A proline in one of the target's loops offers a binder something unusual: a rigid, nonpolar ring with no backbone NH to satisfy. It belongs to a site that continues across strands and onto a helix rich in leucine. The target is the FeoA domain protein of Clostridium baratii, and the binder is a 118-residue nanobody. All structures and binding outcomes here are computed predictions rather than measurements.

Target sequence: MELINLKPGEHGIIDSIKGDSKLTKRLLALGCIEGTEIIMKMAAPLGDPLIINFRGFDLAIRKKDAKNIILLA

Starting nanobody: QVQLQESGGGLVQAGGSLRLSCAASGSTFTLLEAGWYRQAPGKEREFVAAIRDDGSIKYADSVKGRFTISRDNAKNTVYLQMNSLKPEDTAVYYCAVITLSDLMMLYWGQGTQVTVSS

Numbering runs sequentially along each chain and follows no antibody scheme. The proline is target Pro45, and binder Phe47, Ala50 and Lys58 pack against it. The binder's CDR3 reaches the helix at target Arg26 and Leu30 and forms backbone hydrogen bonds with target strand residues Asp58 and Ala60. Each candidate makes one or more swaps in the parent, the best design so far.

## Candidate 1: three CDR3 positions

We begin with p.Ile98Val + p.Leu103Met + p.Met104Ala. Binder Ile98 touches target Pro49, and binder Leu103 touches target Arg26, Leu30 and Leu59. Binder Met104 lies against target Pro49, Ala60 and Arg62.

The combination is likely a large setback in predicted binding. No reliable pose emerges. Shortening both side chains that meet target Pro49 may remove needed packing, but the swaps cannot be judged separately.

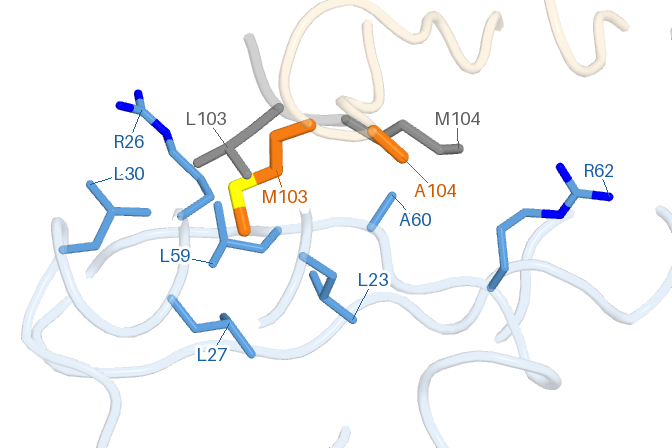
Swaps p.Leu103Met + p.Met104Ala near target Arg26, Leu30, Ala60 and Arg62, with old side chains gray, new ones orange and target residues blue. Here and below, any dashes link polar atoms that lie close in one sampled model; the text follows the consensus of the predictions, so the two can differ.

## Candidate 2: position 102

In p.Asp102Phe, an aromatic ring replaces an acid that rests against target Arg26.

The swap is predicted to make the nanobody bind better, and this candidate becomes the parent. Binder Phe102 packs on target Arg26 and Leu30, and its backbone hydrogen-bonds to Arg26. An arginine need not be met with an acid: its long stem and flat head, beside a leucine, plausibly make a good seat for a ring.

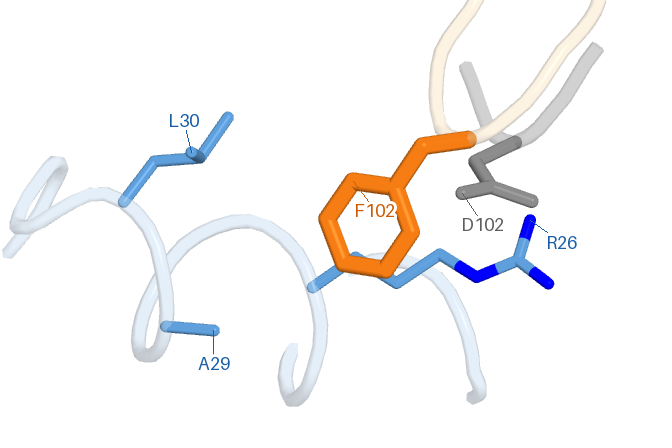
Swap p.Asp102Phe beside target Arg26, Ala29 and Leu30.

## Candidate 3: position 103

Now p.Leu103Met appears alone. The outgoing leucine contacts target Arg26, Leu30 and Leu59.

With this swap, the modelled complex seems more tightly bound, so it is carried forward. Binder Met103 keeps target Arg26 and Leu30 and trades Leu59 for Leu23. Its flexible, unbranched chain probably fits farther along the helix. This also suggests that methionine alone does not account for the result of candidate 1.

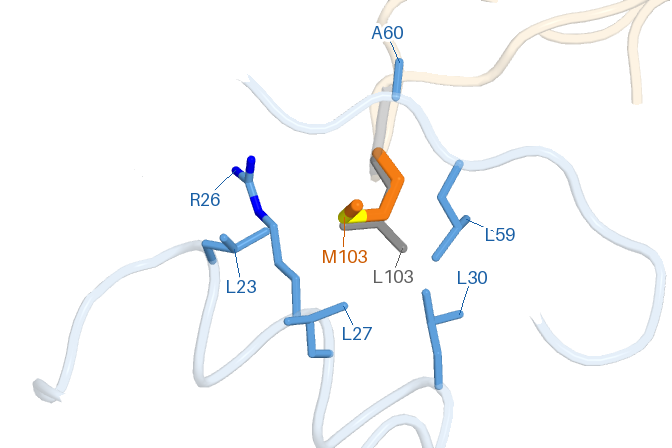
Swap p.Leu103Met among target Leu23, Arg26, Leu30 and Leu59.

## Candidate 4: positions 102 to 104

Next comes p.Phe102Asn + p.Met103Leu + p.Met104Val. In the parent, binder Phe102 covers target Arg26, Ala29 and Leu30, and binder Met103 meets target Leu23, Arg26 and Leu30. Binder Met104 spans target Pro49, Ala60 and Arg62.

Relative to the parent, these swaps greatly weaken the predicted association, and the binder has no dependable placement. Packing may suffer on helix and strand at once, though no single swap can be blamed.

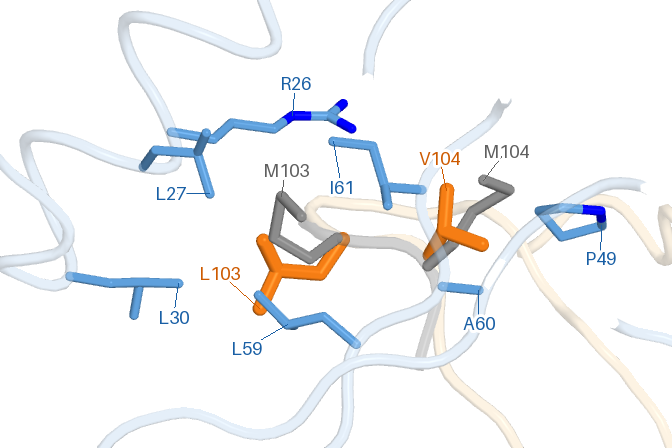
Swaps p.Met103Leu + p.Met104Val near target Arg26, Leu30, Pro49 and Ala60.

## Candidate 5: leucine at 102

The swap p.Phe102Leu keeps the position hydrophobic but removes the ring lying on target Arg26, Ala29 and Leu30.

As a result, much predicted affinity is lost. With no trustworthy pose, we have no new contacts to read. The inference is that nonpolar character is insufficient here, and that a broad, flat side chain matters.

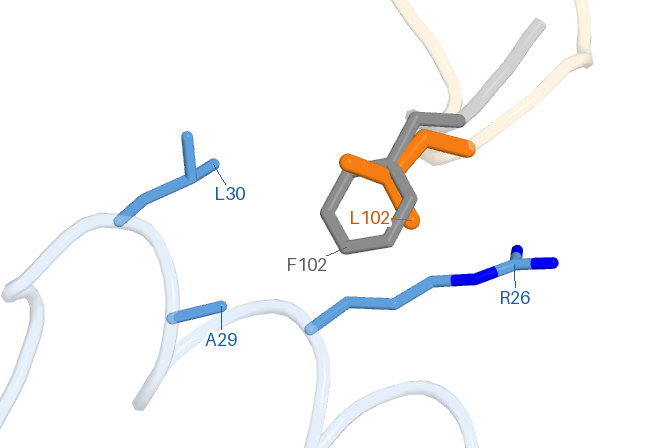
Swap p.Phe102Leu beside target Arg26, Ala29 and Leu30.

## Candidate 6: position 32

In CDR1, p.Leu32Asp puts a charge in place of a leucine that has no consistent contact with the target.

This is likely a major setback for computed binding. Binder Asp32 does form a salt bridge with target Arg62, but binder Met104 loses target Pro49. An exposed ion pair often gains little after shedding water, and the leucine may help support the binder's loops.

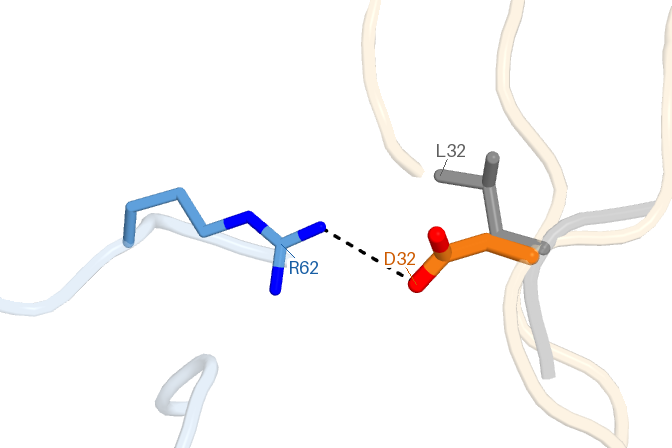
Swap p.Leu32Asp with target Arg62.

## Candidate 7: CDR1 and CDR3 together

Consider p.Leu32Pro + p.Phe102Ile + p.Met103Arg. Binder Leu32 makes no lasting target contact, while binder Phe102 and Met103 together cover target Leu23, Arg26, Ala29 and Leu30.

The set is predicted to make the nanobody bind far worse, leaving its pose unresolved. Proline constrains the backbone, isoleucine lacks the ring, and arginine brings positive charge toward target Arg26. Any of these could contribute.

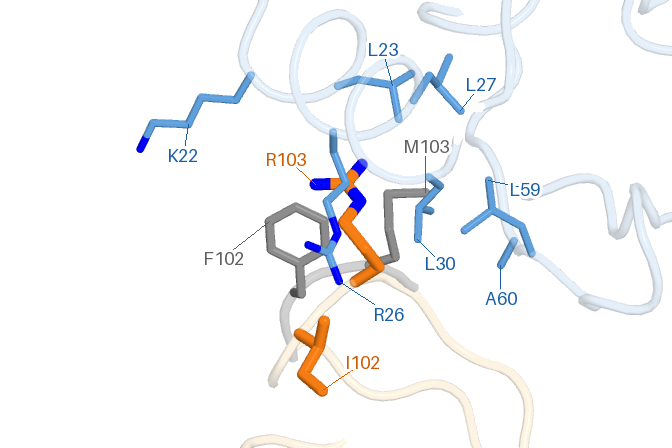
Swaps p.Phe102Ile + p.Met103Arg near target Lys22, Leu23, Arg26 and Leu30.

## Candidate 8: position 105

The swap p.Met105Tyr replaces a methionine that lies along target Phe57, Asp58 and Leu59.

The modelled complex seems about as tightly bound as before, and the parent stays. Of those partners, binder Tyr105 packs only on target Leu59. Its ring may supply enough nonpolar surface there to offset the missing contacts.

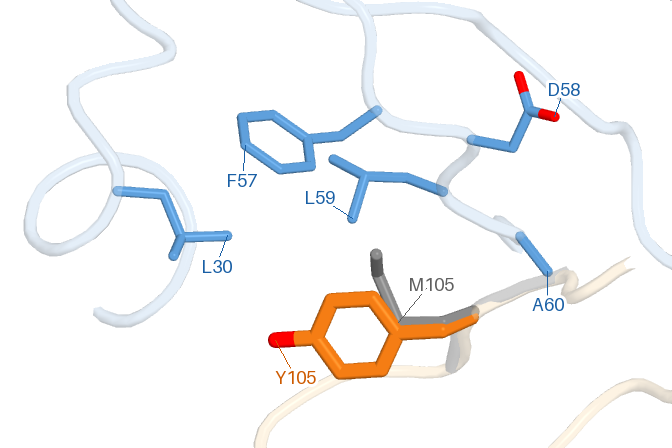
Swap p.Met105Tyr beside target Phe57, Asp58 and Leu59.

## Candidate 9: aspartate at 102

With p.Phe102Asp, the starting acid replaces the ring on target Arg26, Ala29 and Leu30.

Relative to the parent, this sharply weakens the predicted association, and no convincing pose remains. Yet the starting design does dock with Asp102, differing only in having Leu103. The benefit of binder Met103 may therefore depend on the ring next door.

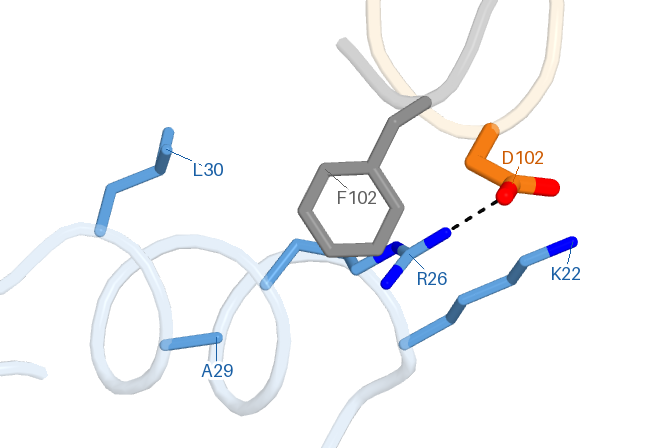
Swap p.Phe102Asp near target Lys22, Arg26, Ala29 and Leu30.

## Candidate 10: position 106

The swap p.Leu106Phe enlarges a residue that touches target Ile51 and shares a backbone hydrogen bond with target Asp58.

Predicted affinity is gained, and this becomes the parent. Binder Phe106 keeps the bond and packs on target Met42, Ile51 and Asp58. Binder Trp108 now also meets target Met42, although binder Met105 loses target Asp58. The larger ring probably fills out a hydrophobic cluster on the strands.

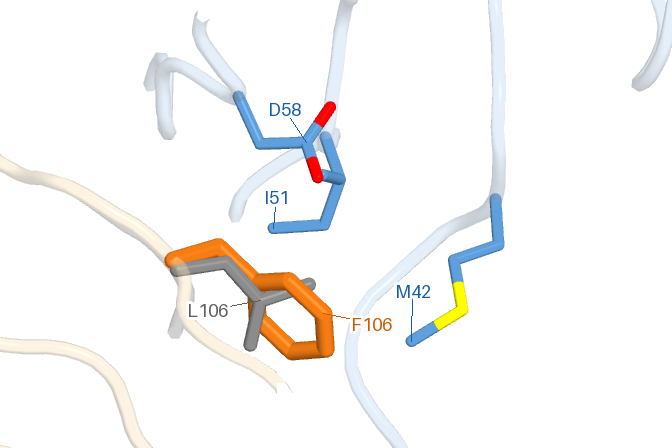
Swap p.Leu106Phe among target Met42, Ile51 and Asp58.

## Candidate 11: asparagine at 105

In p.Met105Asn, a short amide replaces the side chain now resting on target Phe57 and Leu59.

This is likely a setback for predicted binding. Binder Asn105 only grazes target Asp58, Leu59 and Ala60, while binder Met104 picks up target Ile61. Since methionine and tyrosine perform alike, the position seems to need bulk with nonpolar surface more than one exact shape.

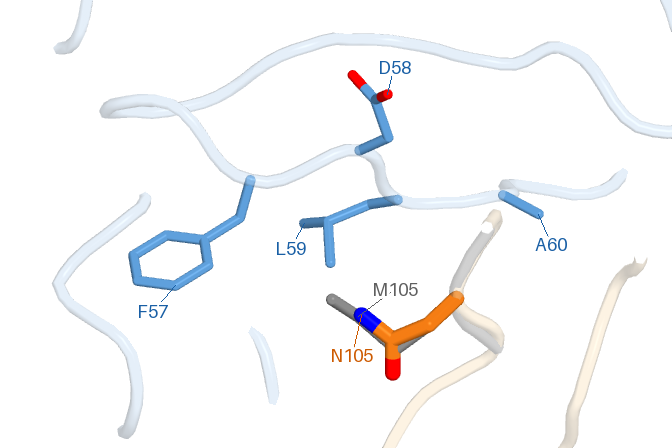
Swap p.Met105Asn beside target Phe57, Asp58, Leu59 and Ala60.

## Candidate 12: asparagine at 106

The swap p.Phe106Asn removes the ring packed on target Met42, Ile51 and Asp58.

It is expected to make the nanobody bind worse. Binder Asn106 retains target Ile51 and the backbone bond to Asp58, but both it and binder Trp108 lose target Met42. Binder Ile98 and Met104 gain target Ile51 and Ile61, respectively, apparently without compensating. The backbone bond persists with all three side chains, so packing probably explains their differences.

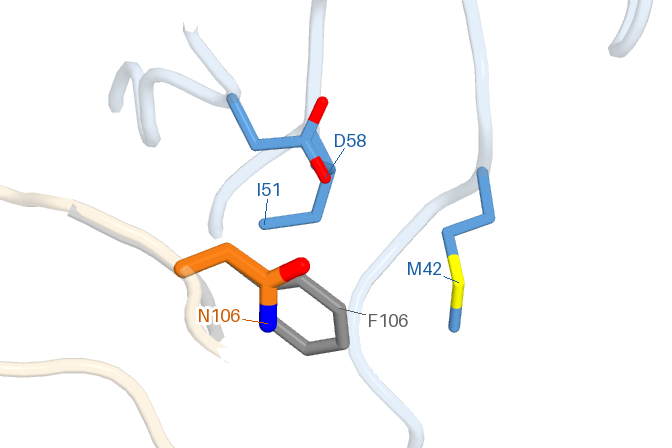
Swap p.Phe106Asn among target Met42, Ile51 and Asp58.

## Candidate 13: position 50

In CDR2, p.Ala50Ile enlarges a small side chain that touches target Pro45.

With this swap, the computed complex seems about as tightly bound, so the parent is kept. Binder Ile50 still packs on the proline, and binder Ile98 gains target Ala60. The proline may already be covered well enough that extra bulk adds little.

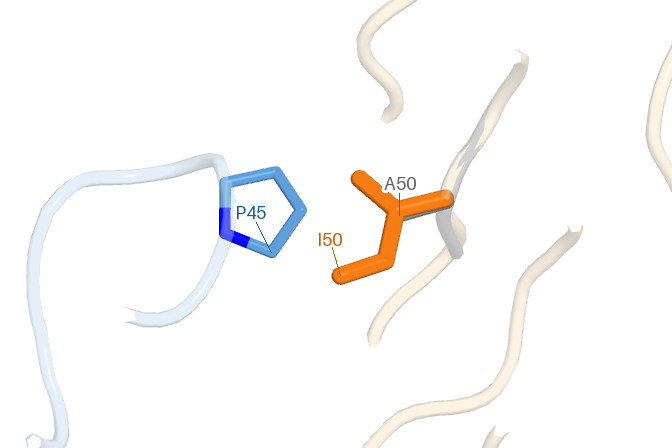
Swap p.Ala50Ile against target Pro45.

## Candidate 14: position 98

The swap p.Ile98Phe puts a ring where isoleucine meets target Pro49.

Relative to the parent, it severely weakens the predicted association. The binder cannot be placed with confidence. One possible reason is crowding: space near target Pro49 may admit isoleucine but not a wide, rigid ring.

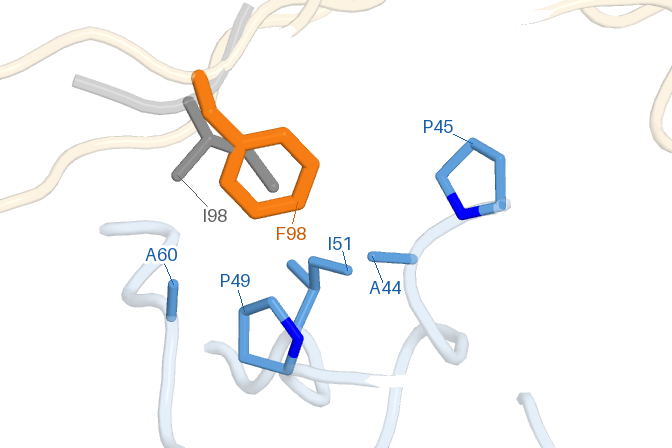
Swap p.Ile98Phe near target Pro45, Pro49, Ile51 and Ala60.

## Candidate 15: position 56

With p.Ser56Leu, we lengthen a CDR2 residue that just brushes target Leu46.

Predicted affinity is neither clearly gained nor lost, and the swap is not kept. Binder Leu56 packs on target Leu46, while binder Arg52 loses its hydrogen bond to the backbone of target Asp48. The changes may cancel, or both may matter little.

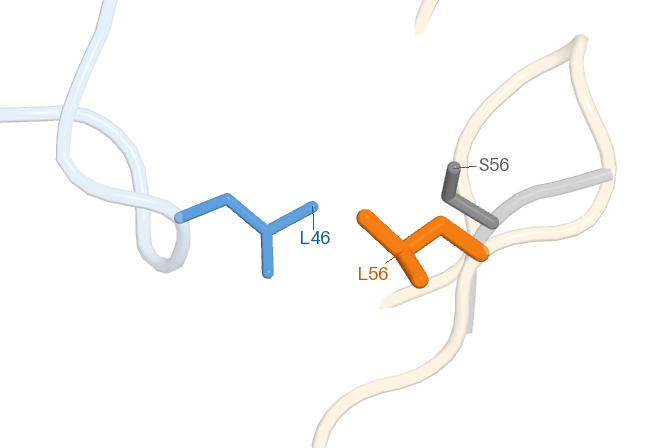
Swap p.Ser56Leu beside target Leu46.

## Candidate 16: position 33

In CDR1, p.Glu33Met replaces an acid in only glancing contact with target Ala44 and Pro45.

This is likely a large setback in predicted binding, even though binder Met33 packs on target Pro45. The contacts do not explain the drop. The glutamate may have a role within the nanobody itself.

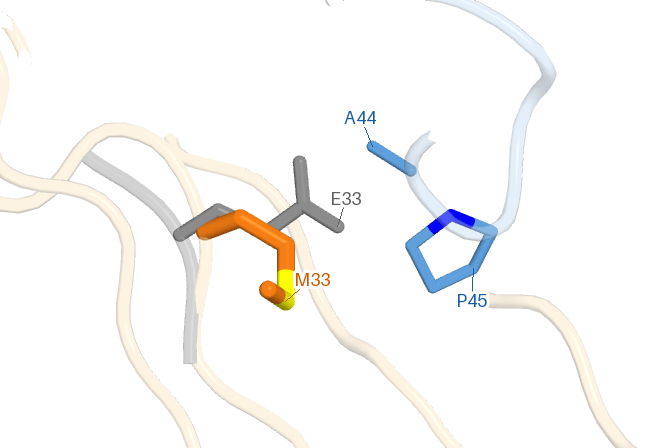
Swap p.Glu33Met beside target Ala44 and Pro45.

## Candidate 17: one swap in each CDR

Here we make p.Thr28Ser + p.Arg52Thr + p.Ser101Ala. Binder Thr28 and Ser101 have no regular target partners. Binder Arg52 packs on target Leu46 and hydrogen-bonds to the backbone of target Asp48.

Together the swaps are predicted to make the nanobody bind better, and all are kept. Binder Ser28 and Ala101 still make no steady contact. Binder Thr52 lacks the hydrogen bond and only skims target Leu46, which binder Lys58 no longer packs on. These contacts do not account for the gain, and no swap can take individual credit.

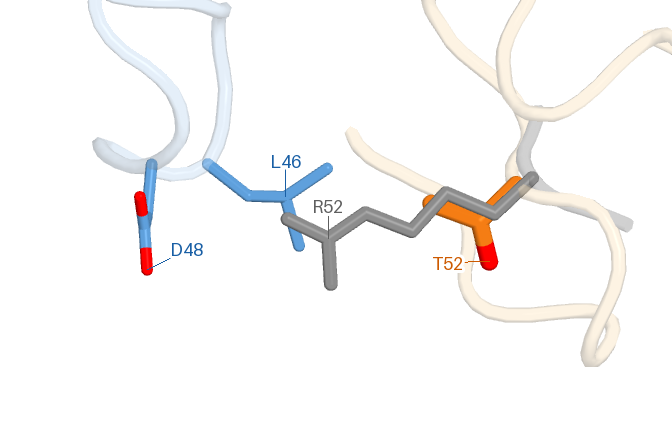
Swap p.Arg52Thr near target Leu46 and Asp48.

## The resulting design and its site

Candidate 17 is the best overall, with a confidently modelled interface and far better predicted binding than the start. It carries p.Thr28Ser + p.Arg52Thr + p.Ser101Ala + p.Asp102Phe + p.Leu103Met + p.Leu106Phe.

Final nanobody: QVQLQESGGGLVQAGGSLRLSCAASGSSFTLLEAGWYRQAPGKEREFVAAITDDGSIKYADSVKGRFTISRDNAKNTVYLQMNSLKPEDTAVYYCAVITLAFMMMFYWGQGTQVTVSS

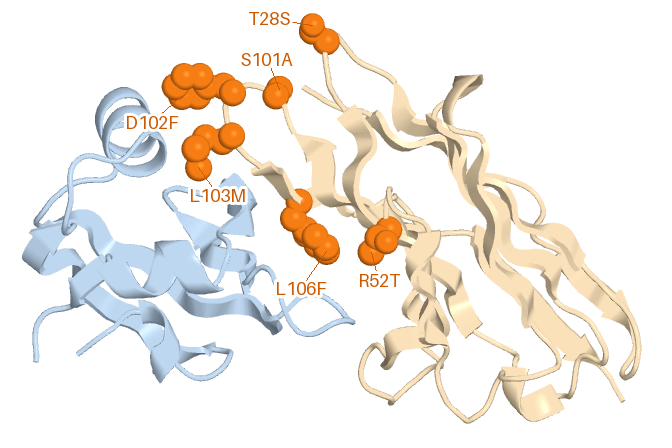
The whole final complex, with the target pale blue, the binder pale orange and side chains that differ from the start as orange spheres.

The predictions favor a hydrophobic CDR3 that covers both helix and strands. At binder 102, they favor phenylalanine over target Arg26, Ala29 and Leu30, paired with methionine at 103 reaching target Leu23. Binder 105 needs a sizeable side chain on target Leu59, either methionine or tyrosine. Binder 106 does best with phenylalanine on target Met42 and Ile51.

The best designs also retain backbone hydrogen bonds from binder 104 and 106 to target Ala60 and Asp58. They keep binder Ile98 and Met104 against target Pro49, although shortening those two is tested only alongside other swaps. Binder Phe47, Ala50 and Lys58 cover target Pro45, while close packing on target Leu46 appears dispensable.

The predictions argue against leucine or aspartate at binder 102, asparagine at 105 or 106, and phenylalanine at 98. They also favor leaving binder Leu32 and Glu33 in place, since replacing either can add a contact and still greatly weaken predicted binding.